# Fitting a nanobody to molybdopterin synthase

The site on the molybdopterin synthase catalytic subunit from Luteolibacter posed a problem of mixed chemistry. Aromatic and aliphatic side chains lay among acids and lysines, so a binder had to cover nonpolar surface without leaving buried charges unpaired.

Target sequence: MHIEIHFTFESIQRPAANFPNREIGTELEFQGIVRELENGRALQGLQYEAYEPMARQVLAKHFAELAQIHPCESVIFIHRLGWVPVGEASLYIRVLSAHRGEALSFLAESVNRLKLDVPIWKQVKEP

Starting nanobody (VHH): QVQLVESGGGLVQAGGSLRLACIASGRTFSDYNYAWFRQAPGKEREFVAAIYRSLGRTYYGESVKGRFTISRDNAKNTVYLQMNRLKPEDTAVYFCAAPRLAGRRPSEPDAYDFWGQGTQVTVSS

The predicted pose of the binder on its target:
């Protein structure tokens, strides 16, 4: 499986379409968007930070394990760091697979694992 | 839902050692991160240590770094805190905690949704 993990302080840009072969039948894209309300509290944005070496290692481990269960061809993971305003993406994931079932399962479990133990941290900031 | 029960607290002389245990039940132990916090009377809860499930990454509060070691035993559903070279200022109720989800710094109490009842550690001079 091809795995890309990126961190950026800039607005997330959709990656160029670069499919590894003609057997790809599914392109699944996911964005985590910063919402105006979180836990009942109004926000203007979130401050994101990461322990990048560890976050990269943990994510790579998760993607490799998930590829054994839900075979997919490619994942691109992009997380924005620093200040992310409401309405903007903090997270982007693209999964490529032959069939949609693998991509749907891979993505759902990827997001769950991200939220369990990846050291990417958010802080609520007041305007 | 996870339930956390601490044990191993007690009275120990300064310079001594003590090992706390936190037994987790109700959900799969290996799926979670765990932390220890402590609270002395009249003070706010203080971060002691945390251990992440992936790669066993650990974090320590500055006041305990080099003296305390957090570890986990997935076979026993147990998190340990080994406390060495104890000082009177280590006297506190020690709490085990687990988050529902990661996404906050491990040192923040607000990161944690599940808490044990605590175990008293008293260090005499």

Structures and outcomes were computed rather than measured, so every statement about binding is a prediction from a modeled interface. Numbering is sequential along each chain and follows no antibody scheme.

At the start, the binder's CDR2 loop lay against target Tyr51, the helix bearing Met54 and Val58, and the stretch from Asp117 to Trp121. CDR3 met target Glu49, Lys115, Leu116, Trp121 and Lys122. Each variant was built from and compared with the incumbent, the best design so far.

## 1. Y52F and S54I

Together, Y52F and S54I reduced predicted binding and were dropped. Binder Tyr52 had hydrogen-bonded to target Trp121, and binder Ser54 to target Asp117. Losing both hydroxyls may have cost those bonds, but the variant could not be placed reliably, and neither mutation could be blamed alone.

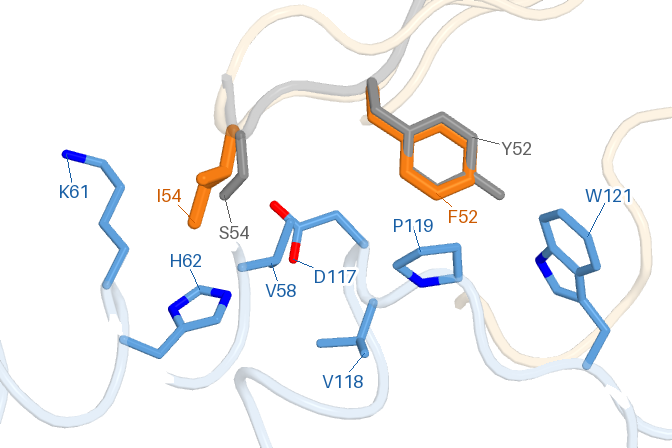
Y52F and S54I near target Val58, Asp117 and Trp121, with old side chains gray, new ones orange and target residues blue. Only one of the repeated predictions is pictured each time, with dashes for its possible hydrogen bonds; the text follows the consensus of the predictions, so the two can differ.

## 2. R104S

R104S scored below the incumbent and was discarded. Binder Arg104 had only grazed target Trp121 and Lys122, and the serine variant's pose was uncertain, so the contacts did not explain the loss.

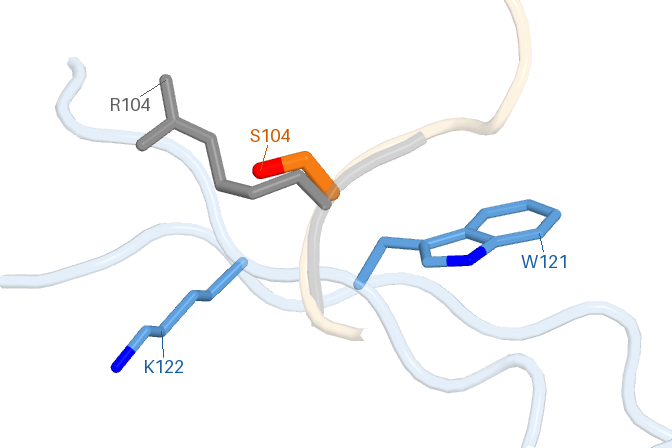
R104S beside target Trp121 and Lys122.

## 3. G103N

G103N improved predicted binding and was carried forward. Binder Asn103 kept the backbone hydrogen bond that glycine had made to the backbone of target Lys122. No new contact explained the gain, though replacing flexible glycine may have steadied the loop.

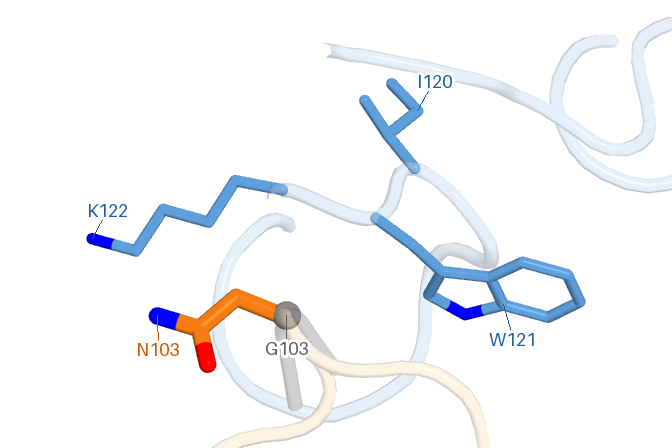
G103N with target Ile120, Trp121 and Lys122.

## 4. A102L

The predicted effect of A102L was strongly negative, and alanine stayed. Binder Ala102 had rested against target Leu116 and made a backbone hydrogen bond with target Lys115. Leucine may have been too bulky for so close an approach, although there was no dependable pose to confirm it.

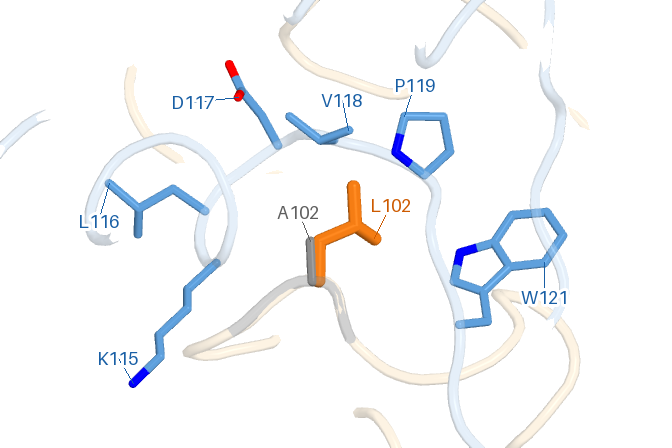
A102L near target Lys115, Leu116 and Asp117.

## 5. R57P and N103F

R57P with N103F was predicted to impair binding severely, and neither was kept. Binder Arg57 had lain against target Tyr51 and Met54, while binder Asn103 bonded to the backbone of target Lys122. Proline could have distorted CDR2, or phenylalanine crowded CDR3, but the pose was unreliable and the effects could not be separated.

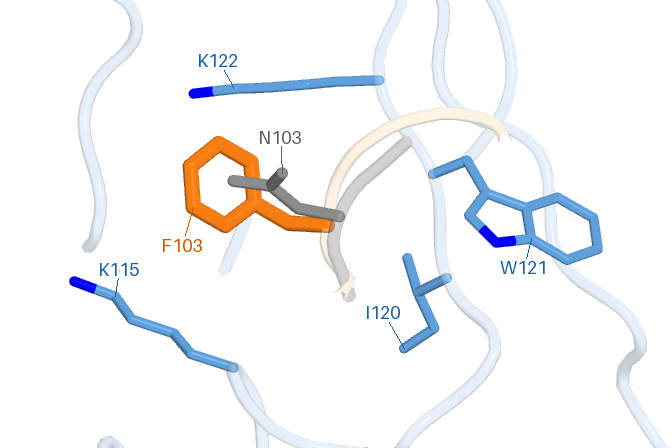
N103F near target Lys115, Trp121 and Lys122.

## 6. R57F

R57F greatly improved predicted binding, and the variant became the incumbent. Binder Phe57 kept arginine's contacts with target Tyr51 and Met54 and added Pro119. An aromatic ring probably suited this largely nonpolar patch better than a flexible, charged chain. Elsewhere, binder Leu55 reached target Lys61, while binder Tyr59 lost its contact with target Trp121.

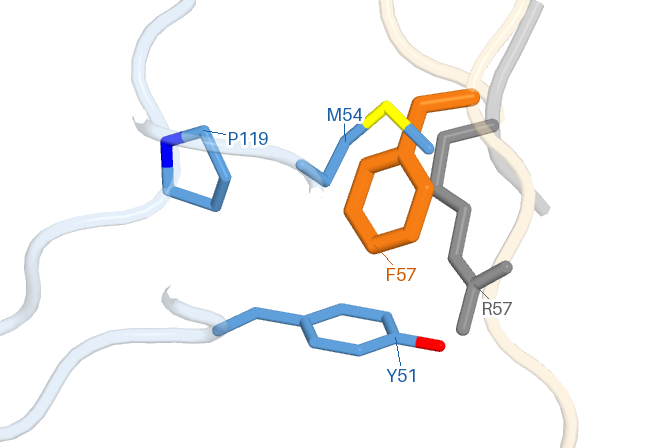
R57F with target Tyr51, Met54 and Pro119.

## 7. S54I and P99L

The variant carrying S54I and P99L scored above the incumbent and replaced it. Binder Ile54 gave up serine's hydrogen bond to target Asp117 but still packed against that residue and Val58, plausibly a better match for the valine. Binder position 99 had no lasting target contact before or after, though an indirect contribution could not be excluded.

Binder Tyr52 also traded its contacts with target Asp117, Pro119 and Trp121, including the hydrogen bond, for packing against Tyr51 and Met54. Binder Phe57 gained target Pro53. The improvement could be credited only to the pair of mutations.

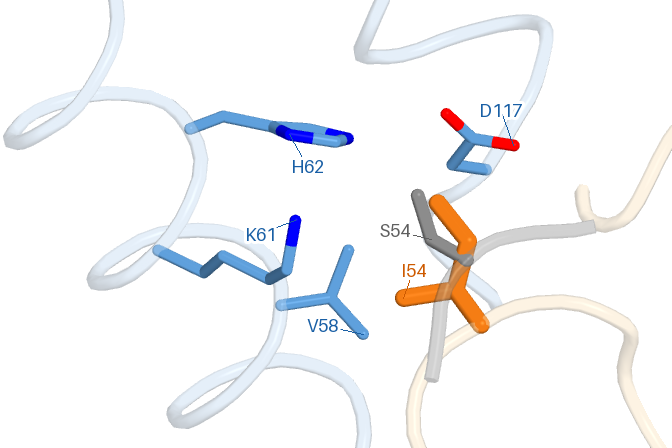
S54I among target Val58, Lys61, His62 and Asp117.

## 8. Y52F

Y52F left predicted binding essentially unchanged and was not adopted. Either ring lay against target Tyr51 and Met54. The hydroxyl of binder Tyr52 no longer bonded to target Trp121, which may explain why Phe52 with Ile54 was tolerated here but not in variant 1.

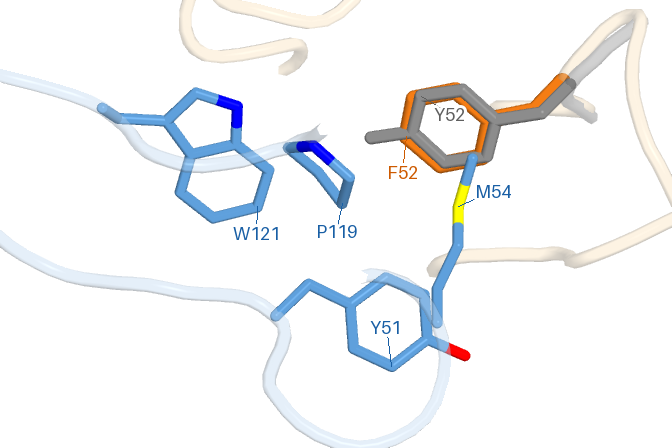
Y52F with target Tyr51, Met54, Pro119 and Trp121.

## 9. Y52R and R53L

Combining Y52R and R53L sharply reduced predicted binding, so the incumbent stood. Binder Arg52 left target Tyr51 and Met54 and only brushed Leu116, Asp117 and Trp121. Binder Leu53 touched target Leu116 but could not replace arginine's salt bridge to Asp117.

The loop appeared to shift: binder Ile54 moved from target Val58 to His62 and Leu116, and binder Leu55 and Phe57 lost target Gln57 and Tyr51, respectively. A hydrogen bond gained between binder Asn33 and the backbone of target Leu116 evidently did not compensate. Either mutation, or both, could have been responsible.

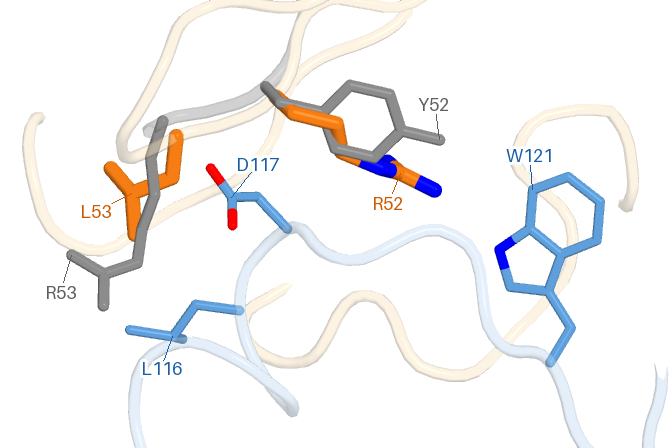
Y52R and R53L near target Leu116, Asp117 and Trp121, with the old binder overlaid on the new pose.

## 10. P109L

P109L scored about level with the incumbent and was set aside. Neither residue made sustained contact with the target. Binder Arg100 gained packing against target Leu116, without evident benefit.

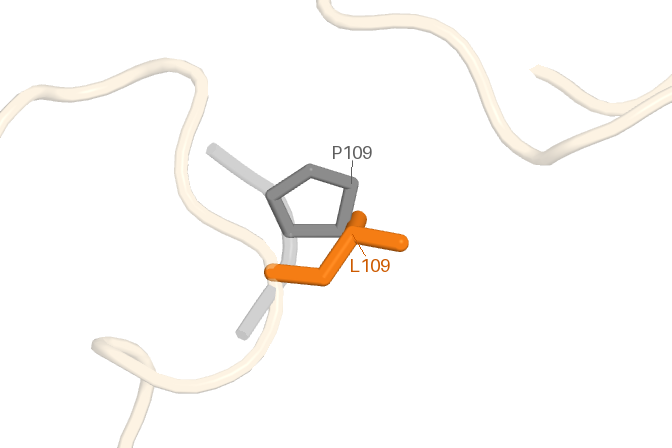
P109L, with no target residue close enough to draw.

## 11. R100K

The predicted effect of R100K was neutral, and arginine stayed. Both positively charged side chains merely skimmed target Leu116, consistent with a peripheral position.

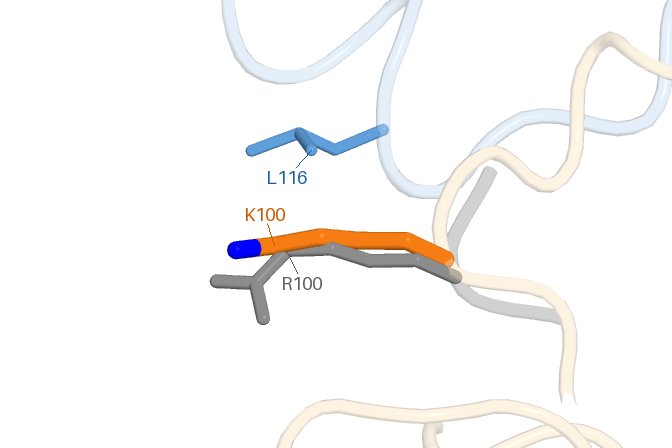
R100K beside target Leu116.

## 12. R100Y

With R100Y, predicted binding was about the same, and the incumbent remained. Binder Tyr100 settled against target Leu116, which arginine had scarcely reached. As in variant 10, extra packing here appeared to add little.

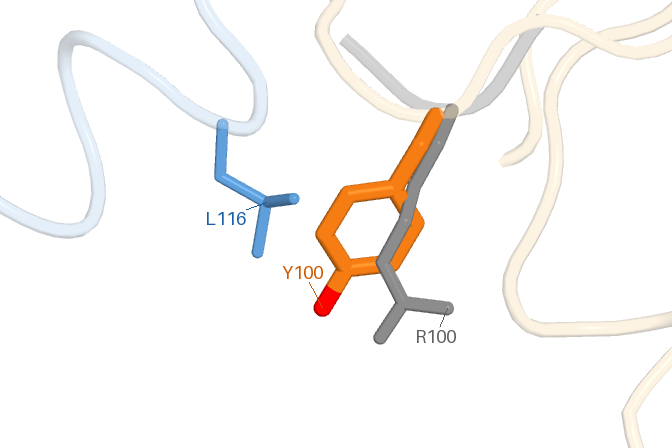
R100Y beside target Leu116.

## 13. R104N

R104N made no appreciable difference to predicted binding and was not retained. Binder position 104 now hydrogen-bonded to target Trp121 through its backbone, an interaction that asparagine preserved.

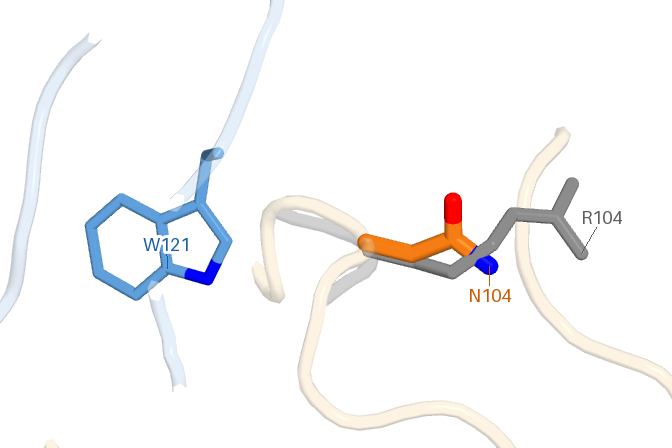
R104N next to target Trp121.

## 14. F57P and R105P

The variant with F57P and R105P scored far below the incumbent and was rejected. Binder Phe57 had covered target Tyr51, Pro53, Met54 and Gln57, whereas proline reached only Met54. Binder Pro105 still touched target Trp121 but lacked arginine's salt bridge to target Glu49.

Binder Tyr52 and Thr58 also lost contacts with target Tyr51, and binder Ala102 lost its backbone hydrogen bond to target Trp121. Reduced packing, the missing charge pair and proline's backbone constraints could all have contributed.

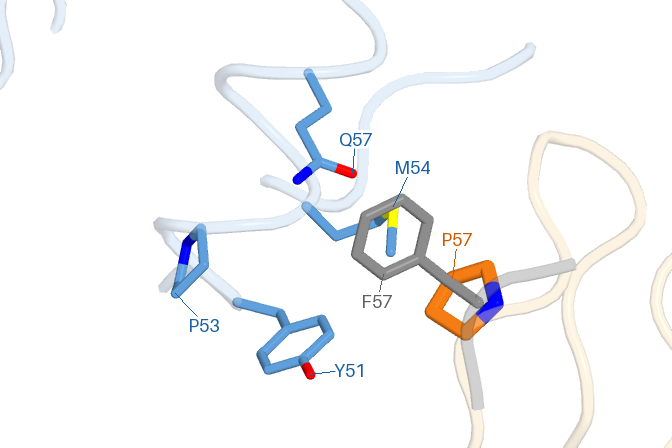
F57P with target Tyr51, Pro53, Met54 and Gln57.

## 15. R104Q

Predicted binding was effectively unchanged by R104Q, which was left out. Binder Gln104 kept the backbone hydrogen bond to target Trp121. Arginine's charge thus seemed dispensable in this incumbent, although serine's poorer showing in the starting design cautioned that not every replacement would do.

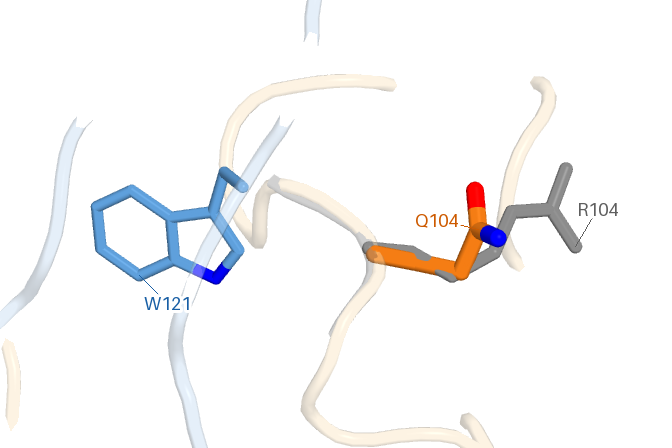
R104Q next to target Trp121.

## 16. I54L

I54L was predicted neither to improve nor to impair binding, so isoleucine stayed. Both isomers packed against target Val58 and Asp117, suggesting that the branching of the side chain mattered little. Binder Tyr52 regained contact with target Pro119, to no clear advantage.

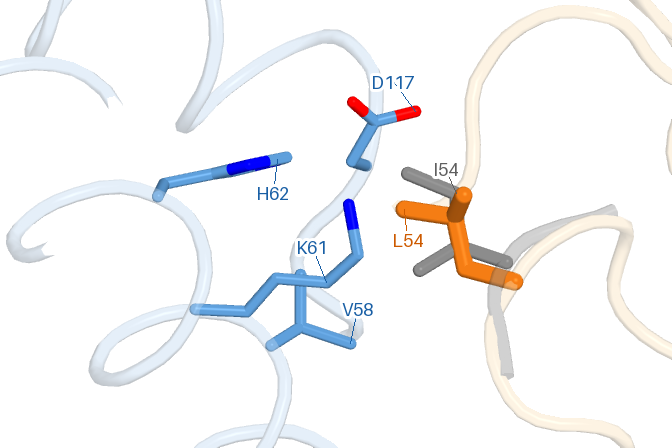
I54L among target Val58, Lys61, His62 and Asp117.

## The final design and what the target wants

The best design was variant 7, which carried S54I, R57F, P99L and G103N. Its predicted binding was greatly improved over the start, and its interface was modeled with confidence.

Final sequence: QVQLVESGGGLVQAGGSLRLACIASGRTFSDYNYAWFRQAPGKEREFVAAIYRILGFTYYGESVKGRFTISRDNAKNTVYLQMNRLKPEDTAVYFCAALRLANRRPSEPDAYDFWGQGTQVTVSS

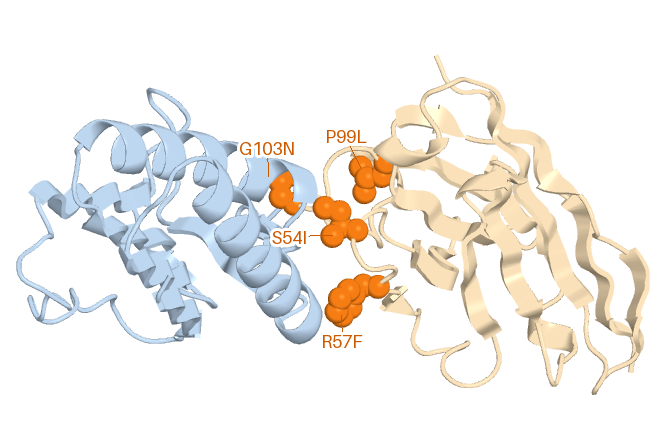
The final complex, with the target pale blue, the binder pale orange and side chains that differ from the start as orange spheres.

In CDR2, the predictions most clearly favored phenylalanine at binder position 57, covering the patch around target Tyr51 and Met54. Tyrosine or phenylalanine at binder position 52 shared that patch. Isoleucine or leucine suited binder position 54 against target Val58, and binder Leu55 extended the packing along the same helix.

In CDR3, they favored small alanine at position 102, where the backbone hydrogen-bonded to the target, and asparagine over glycine at 103, which finally lay against target Lys115. Binder Leu101 met target Leu116, and binder Arg105 and Pro106 joined CDR2's Tyr59 around target Trp121. Positions 100, 104 and 109 tolerated some changes without gain.

The favored design also paired binder Arg53 with target Asp117 and binder Arg105 with target Glu49, though neither salt bridge was tested alone. The predictions argued against bulk at binder position 102 and, on the evidence of paired mutations only, against proline at 57 or 105, phenylalanine at 103, and giving up the ring at 52 along with the charge at 53.